# A nanobody against a TPR repeat protein, one replacement at a time

The target is a tetratricopeptide (TPR) repeat protein from Quisquiliibacterium transsilvanicum, possibly one domain of it: MATMLGLPSMVSAVATNPNVKPNEWRLLPPHCMYVEGGPLRFKDPETTRRLWASDPAWTGMHHYCWAIVQEFRTFSAQVSRSHAEAVLRAAIQNLDYVIERSRPGFIYRADMFVRKARIQARLGQYLQAATTARQLIAESPELAEGYFALADVQIKAGRPDQARETLAKGDEAVKDAERFGTLKKQLDLR

The binder is a nanobody, numbered sequentially along the chain shown, and its starting sequence is: EVQLVESGGGLVQPGGSLRLSCAASGFTIKLFVMAWFRQAPGKEREGVSGIFIVVDDTYYADSVKGRFTISSDNAKNTVYLQMNSLRPEDTAVYYCARASIYYGGSLPPSQFDYWGKGTLVTVSS

In silico complex, binder last:
């Protein structure tokens, strides 16, 4: 029996930098105009300086914007399932990079976790997605987003009983009940 | 503290006009997507108009296109909704909302993280 070789991954490596196209910038969150490579970074330097000084994550925020573009591109009918999965894995790498460099309470941090969990669920990584959502809940138990993300993952994993328990915990812990109610309406749960 | 305060609602006859204002504090509106939503009695909250200030891009629900105009004044940190040719079906509480994340050309309420308390618009003979 031939010895199994530890070959490098044969999966097509999608570059972490997606090369955001000019027409894609306006589909991104407004702050993305000011990140590294953003079209307003040098055209509005006062705003850029204020943003970049507000949190150490700003040196890496282009990775967050890259992940958003990558996720968006995977909904195009022109993208094969296998290519979409490769792009989604690259998006997770970009999210991990910026999560690691952000602080609890950073305005975009909750969305980084929710987006990562959603992407992990699309890849069938339900345990990892639930772990990601639970990390947000543990860090910020008063925010609706973690309970929404965990419940959504549990529904997609075929666990609606767990999702109901998660939402009940959110009802007790979440500060903004109206926001939580709005998010809950998006869930496919009876 | 983030706050959104709507004003300018009231009673108006069909065909009339109103201008709603949303004064924002605790953040800079140009760094966000700002939108107007409305909710009629017994109906779901629906997106009316949105503005992506930094790229000067605007969105309108089909039911208001050509009659309503969204705008902003960054110096006053305020968003406006000019409502012309008002109809009875425009009767609703109008809410200002902020979103910090991307949305795909629609105004899903779940993408908006802060909301004003609303201002009532009544269009009636």
């Amino acid at each position: 029996m031939a010895t199994m070789l530890g070959l490098p991954s044969m999966v097509s490596a999608v570059a972490t930098n997606p090369n955001v196209k000019p027409n894609e910038w306006r589909l991104l969150p407004p702050h993305c105009m000011y990140v590294e490579g953003g079209p307003l970074r040098f055209k509005d330097p006062e705003t850029t300086r204020r943003l970049w000084a507000s949190d150490p994550a700003w040196t890496g925020m282009h990775h967050y914007c890259w992940a958003i573009v990558q996720e968006f591109r995977t909904f195009s009918a022109q993208v094969s399932r296998s290519h979409a999965e490769a792009v989604l894995r690259a998006a997770i790498q970009n999210l991990d990079y910026v999560i690691e460099r952000s602080r609890p309470g950073f305005i975009y941090r909750a969305d980084m976790f929710v987006r990562k969990a959603r992407i992990q669920a699309r890849l069938g990584q339900y345990l990892q997605a639930a772990t990601t959502a639970r990390q947000l809940i543990a860090e910020s138990p008063e925010l609706a987003e973690g309970y929404f993300a965990l419940a959504d993952v549990q529904i997609k994993a075929g666990r609606p009983d767990q999702a109901r328990e998660t939402l009940a915990k959110g009802d007790e812990a979440v500060k903004d009940a109206e926001r939580f109610g709005t998010l809950k309406k998006q869930l496919d749960l009876r | 503290e983030v706050q959104l305060v709507e004003s300018g609602g009231g009673l108006v006859q069909p065909g009339g006009s109103l201008r709603l204002s949303c004064a924002a504090s605790g953040f800079t509106i140009k760094l966000f997507v700002m939108a107007w939503f409305r909710q009629a009695p017994g109906k779901e909250r629906e997106g009316v108009s949105g503005i992506f200030i930094v790229v000067d891009d605007t969105y309108y629900a089909d039911s208001v296109k050509g009659r309503f105009t969204i705008s902003s004044d960054n110096a006053k940190n305020t968003v406006y909704l000019q409502m012309n040719s008002l109809r009875p079906e425009d009767t609703a509480v109008y809410y200002c909302a902020r979103a910090s994340i991307y949305y795909g050309g629609s105004l899903p309420p779940s993408q908006f993280d802060y909301w004003g308390k609303g201002t009532l618009v009544t269009v009636s003979s």

Every structure and outcome below is computed by a model; none has been measured in the laboratory.

## Tyr102→Glu

The starting design is the first baseline. Its Tyr102, in CDR3, makes only slight contact with the target's Leu27, Leu28 and Pro29. What happens when glutamate takes its place?

Prediction: the replacement scores below the baseline, which stays as it is. The model finds no reliable placement for the new complex, so no new contacts can be read. A likely reason is that a negative charge suits this nonpolar patch less well than an aromatic ring.

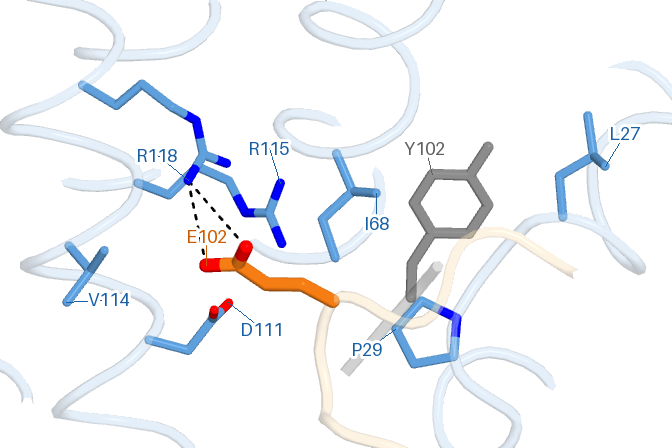
Close-up of Tyr102→Glu, with the old side chain in gray, the new one in orange and target residues including Leu27, Pro29 and Asp111 in blue. Each close-up shows one of several predicted models, with close polar atoms joined by dashes; the discussion ignores those that don't recur across predictions.

## Leu31→Val + Ser100→Gly

In CDR1, Leu31 lies against the target's Tyr34, Thr47 and Leu51. In CDR3, Ser100 touches the target's Tyr108. Both replacements are smaller. Can the interface spare the bulk?

Prediction: the pair is expected to hurt, and the baseline is kept. The binding pose becomes uncertain. Lost contact surface is a plausible cause, but the two changes come together, so neither can be blamed alone.

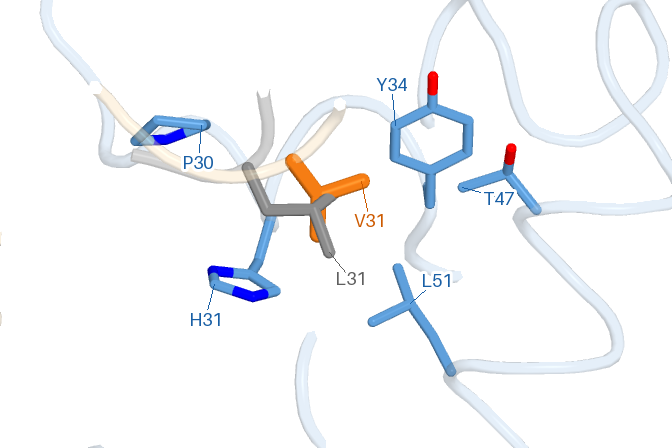
Close-up of Leu31→Val, with the target's Pro30, His31, Tyr34, Thr47 and Leu51.

## Ser110→Arg

Ser110, late in CDR3, forms a backbone hydrogen bond to the target's Arg179, touches Thr182 and hydrogen-bonds to Gln186. Would a long, positively charged side chain do more here?

Prediction: this design scores below the baseline, which does not change. The model cannot place it with confidence. Positive charge beside the target's own Arg179 is probably unwelcome.

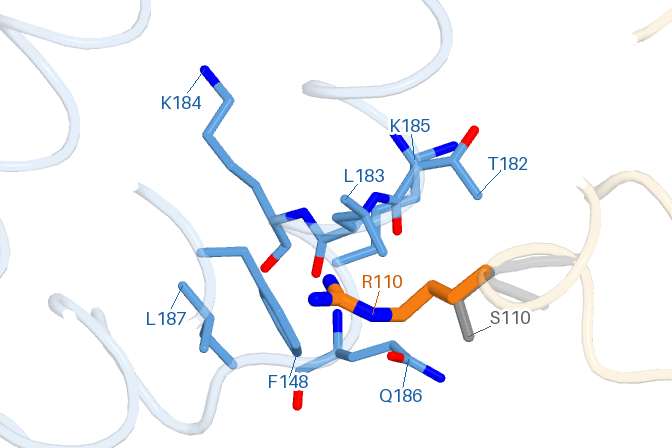
Close-up of Ser110→Arg, laid onto the earlier design's pose, with target residues including Thr182, Leu183 and Gln186.

## Tyr103→Phe

Tyr103, in CDR3, only grazes the target's Leu27. Phenylalanine keeps the ring and drops the hydroxyl. Does so small a change matter?

Prediction: it is expected to hurt badly, and the baseline stands. No dependable pose emerges. The slight contact seen beforehand does not explain so large a drop.

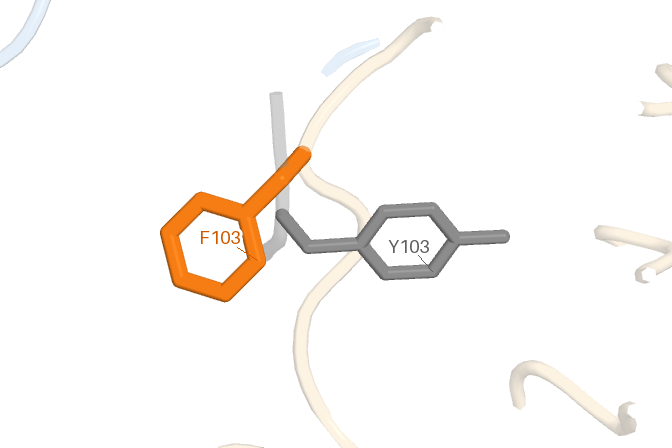
Close-up of Tyr103→Phe, laid onto the earlier design's pose, with no target residue close enough to be drawn.

## Phe52→Arg

Phe52, in CDR2, rests against the target's Arg26 and Pro30. The replacement trades an aromatic ring for a flexible, charged chain, next to a target arginine. Gain or loss?

Prediction: the design scores far above the baseline and becomes the new one, so Arg52 is carried forward. Its side chain now hydrogen-bonds to the backbone of the target's Arg26, while Val54 loses its contact with Met33. The new polar bond may outweigh the nearby like charge, though one bond only partly accounts for so large a gain.

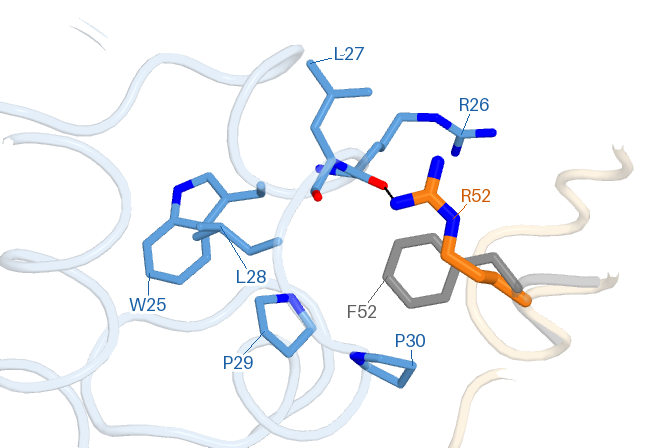
Close-up of Phe52→Arg, with target residues including Trp25, Arg26, Leu28 and Pro30.

## Phe32→Arg

Phe32, in CDR1, sits against the target's Ile107. Could arginine work here as well?

Prediction: no, it scores below the baseline, which is retained. Arg32 makes only light contact with the target's Pro30 and Ile107. Arg52 gains a side-chain hydrogen bond to the backbone of Leu28, but Lys30 loses contact with Thr47, and Val54 with Leu40. Beside a nonpolar isoleucine, a charged chain is likely a poor substitute for a ring.

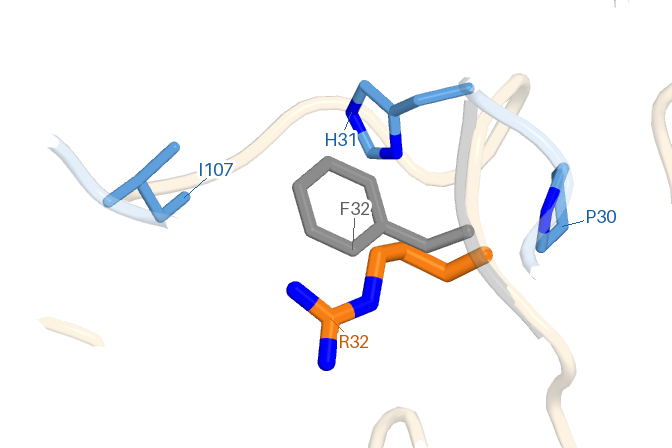
Close-up of Phe32→Arg, with the target's Pro30, His31 and Ile107.

## Arg98→His

Arg98, at the start of CDR3, brushes the target's Ile107 and does little else at the interface. Is it free to change?

Prediction: histidine is expected to hurt severely, and the baseline remains. His98 has no lasting contact with the target. Farther along CDR3, Asp113 gains a salt bridge with the target's Arg179, while Ser110 loses its hydrogen bond to Gln186 and Phe112 its backbone hydrogen bond to Arg179. These shifts hint that Arg98 helps to hold the loop in shape, but the contacts do not settle it.

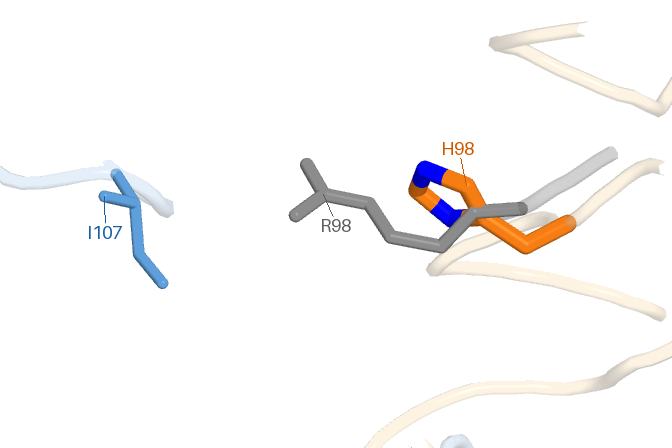
Close-up of Arg98→His, with the target's Ile107.

## Leu31→Gly + Phe32→Leu

In the baseline, Leu31 lies against the target's Tyr34 and Leu51, and Phe32 against Ile107. One replacement removes a side chain; the other swaps an aromatic ring for a smaller nonpolar group. How much does CDR1 tolerate?

Prediction: very little, as the pair scores far below the baseline, which carries on unchanged. The modelled pose is no longer reliable. Loss of nonpolar bulk fits the result, but the shares of the two changes cannot be separated.

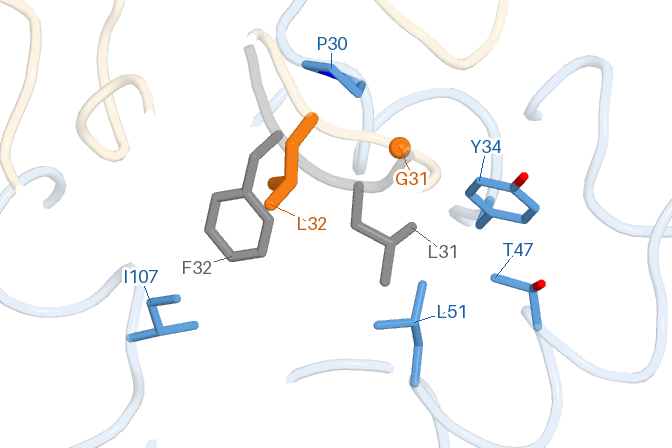
Close-up of Leu31→Gly + Phe32→Leu, laid onto the earlier design's pose, with the target's Pro30, Tyr34, Thr47, Leu51 and Ile107.

## Arg98→Lys

Arg98 still makes its faint contact with the target's Ile107. Lysine preserves the positive charge. Is charge all this position needs?

Prediction: apparently not, since the design scores below the baseline, which is kept. Lys98 holds no steady contact with the target. Positive charge alone does not seem to replace arginine, though so slight a contact leaves the reason open.

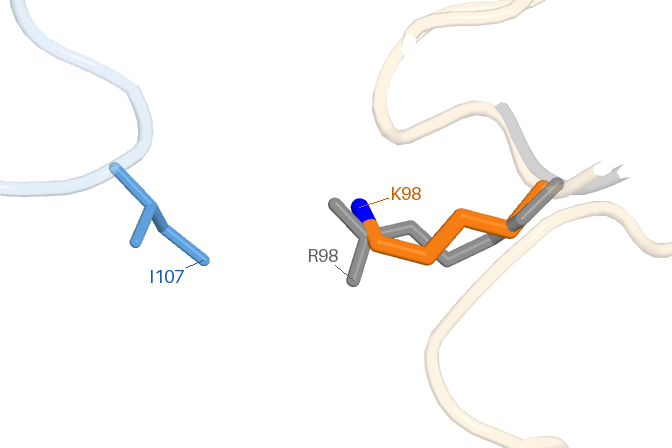
Close-up of Arg98→Lys, with the target's Ile107.

## Phe32→His

Phe32 again starts against the target's Ile107. Histidine is also a ring, but smaller and more polar. Is a ring enough?

Prediction: the replacement is expected to hurt, and the baseline holds. His32 only skims the target's Pro30 and Ile107. Its greater polarity probably suits this nonpolar contact less well.

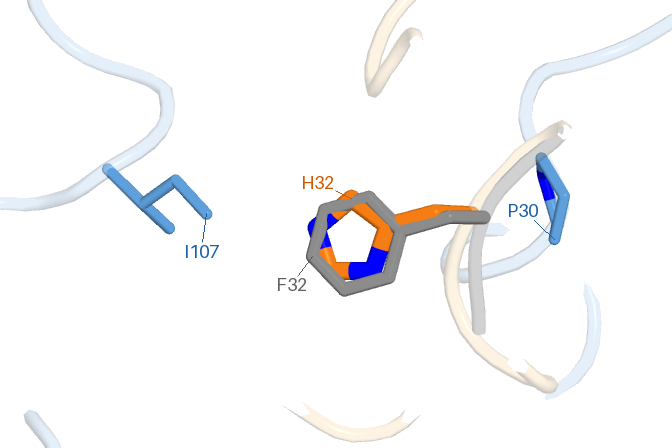
Close-up of Phe32→His, with the target's Pro30 and Ile107.

## Ile101→Leu

Ile101, in CDR3, touches the target's Pro29, Tyr64 and Asp111. Leucine has the same atoms in a different branching pattern. Does shape alone shift the result?

Prediction: hardly, as the design scores about level with the baseline, which is not replaced. Leu101 meets the target's Tyr108 and Asp111 instead. In CDR1, Leu31 gains a backbone hydrogen bond to His31, and Phe32 also touches His31. Similar size and greasiness likely explain the near-tie.

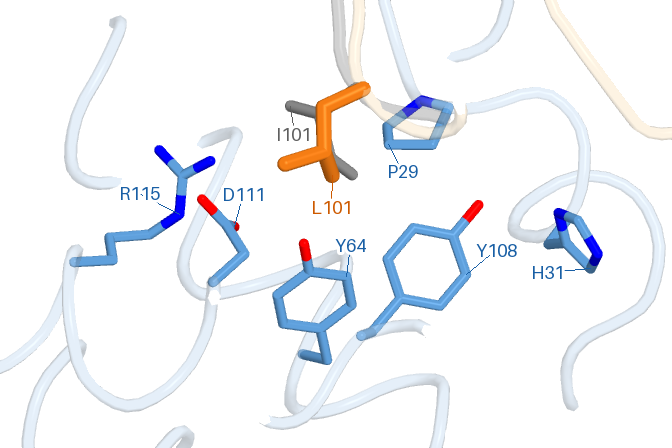
Close-up of Ile101→Leu, with target residues including Pro29, Tyr64, Tyr108 and Asp111.

## Ser100→Lys + Ser110→Phe

Two CDR3 serines change together. Ser100 touches the target's Tyr108. Ser110 has a backbone hydrogen bond to Arg179 and both a hydrogen bond and close contact with Gln186. Are larger side chains welcome?

Prediction: the pair scores above the baseline and replaces it, with both changes carried forward. Lys100 reaches the target's Ile107 and Tyr108. Phe110 keeps the backbone bond to Arg179, loses the hydrogen bond to Gln186, and lies against Thr182, Leu183 and Gln186. Leu31 and Phe32 also pick up contacts with His31. Added contact surface is a likely reason, but the credit cannot be divided.

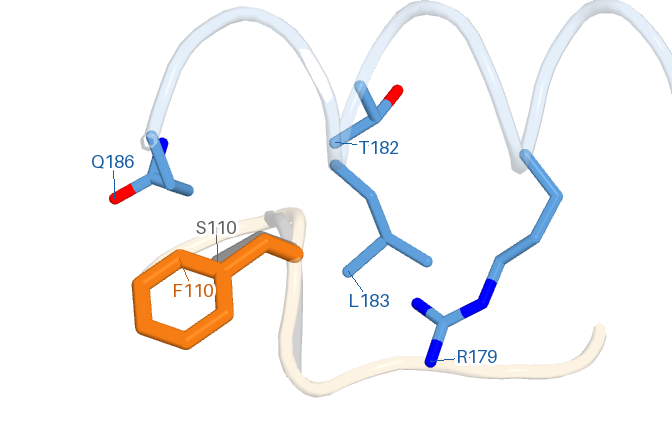
Close-up of Ser110→Phe, with the target's Arg179, Thr182, Leu183 and Gln186.

## Val55→Tyr

Val55, in CDR2, touches only the target's Met33. Tyrosine is larger, aromatic and able to hydrogen-bond. Is there room for it?

Prediction: there is, and the design scores above the baseline and takes its place. Tyr55's side chain hydrogen-bonds to the backbone of the target's Trp25 and Leu28, its own backbone bonds to Arg26, and it lies against Trp25, Arg26, Pro30 and Met33. Elsewhere, Lys100 reaches Asp111 and Ile101 reaches Leu28, while Leu31 loses Leu51. A side chain that offers both a ring and a hydroxyl plausibly suits this mixed surface.

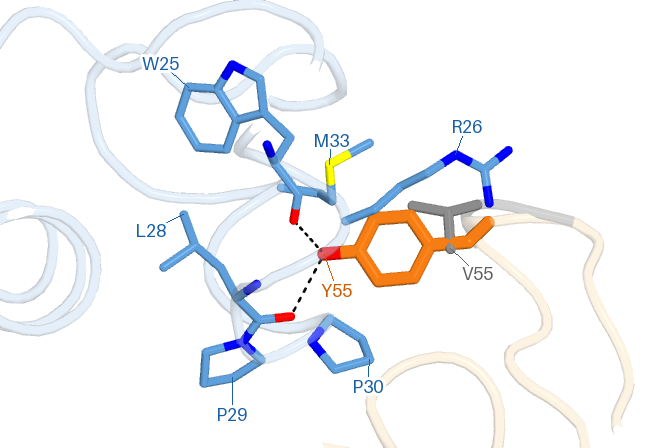
Close-up of Val55→Tyr, with target residues including Trp25, Arg26, Leu28 and Met33.

## Tyr103→Arg + Phe112→Met

Tyr103 now hydrogen-bonds to the target's Arg115, and Phe112 has a backbone hydrogen bond to Arg179. What do these two CDR3 replacements cost?

Prediction: almost nothing overall, because the design scores about the same as the baseline, which stays. Arg103 loses the bond to Arg115 and only grazes the target's Leu27 and Phe72. Met112 keeps its bond to Arg179, as might be expected of a bond made by the backbone. The separate effects could be small or could cancel.

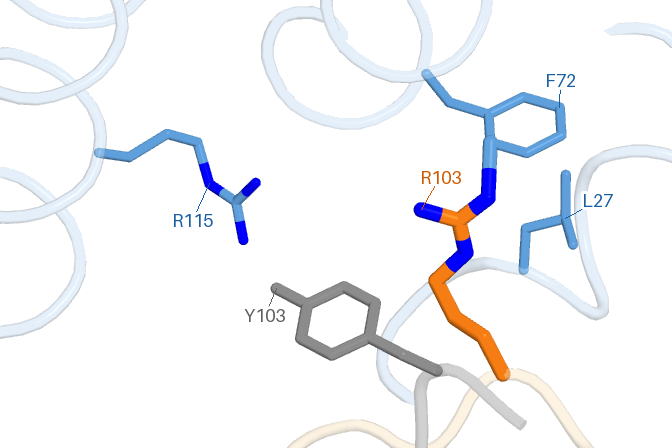
Close-up of Tyr103→Arg, with the target's Leu27, Phe72 and Arg115.

## Leu31→Glu

Leu31 has a backbone hydrogen bond to the target's His31 and lies against His31, Tyr34 and Thr47. Can a negative charge sit here?

Prediction: it is expected to hurt greatly, and the baseline is unchanged. The model offers no trustworthy pose. Glutamate likely gives up the nonpolar contact that leucine provides.

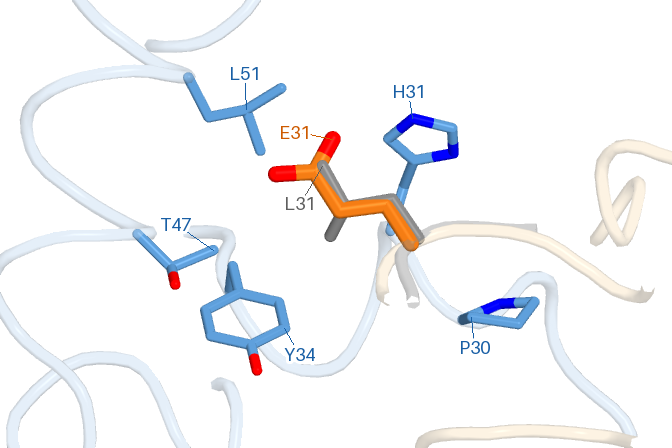
Close-up of Leu31→Glu, laid onto the earlier design's pose, with the target's Pro30, His31, Tyr34, Thr47 and Leu51.

## The best design

The best design combines Phe52→Arg, Ser100→Lys, Ser110→Phe and Val55→Tyr. It is predicted to be far better than the start, with a confidently modelled interface: EVQLVESGGGLVQPGGSLRLSCAASGFTIKLFVMAWFRQAPGKEREGVSGIRIVYDDTYYADSVKGRFTISSDNAKNTVYLQMNSLRPEDTAVYYCARAKIYYGGSLPPFQFDYWGKGTLVTVSS

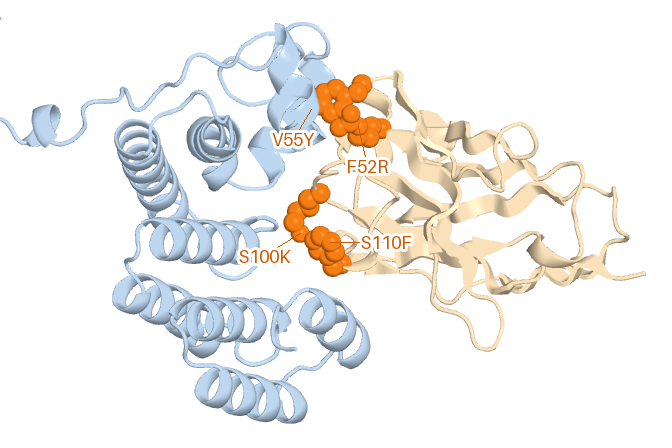
The whole final complex, with the target in pale blue, the binder in pale orange and the side chains that differ from the start as orange spheres.

## What this target wants from a binder

In CDR1, the predictions favor nonpolar side chains. Leucine at 31 meets the target's His31, Tyr34 and Thr47; glutamate alone fares far worse, and smaller residues fail in combinations. At 32, phenylalanine beside Ile107 outscores arginine and histidine, and leucine fares no better in its pair.

In CDR2, they favor arginine at 52 and tyrosine at 55, each isolated by its own trial. Both reach the backbone of the target's first helix region, around Trp25 to Leu28.

In CDR3, lysine at 100 and phenylalanine at 110 are favored as a pair. In the final model, Lys100 also forms a salt bridge with the target's Asp111. Arginine at 110 is best avoided. Position 101 accepts isoleucine or leucine, and 98 is best left as arginine. Position 103 is a puzzle: phenylalanine does badly in the starting design, yet arginine, paired with methionine at 112, costs little later.

Lys30, Arg45 and Asp57 form modelled salt bridges with the target's Asp44, Glu178 and Arg26. They were never varied, so keeping them is a sensible default, not a tested lesson.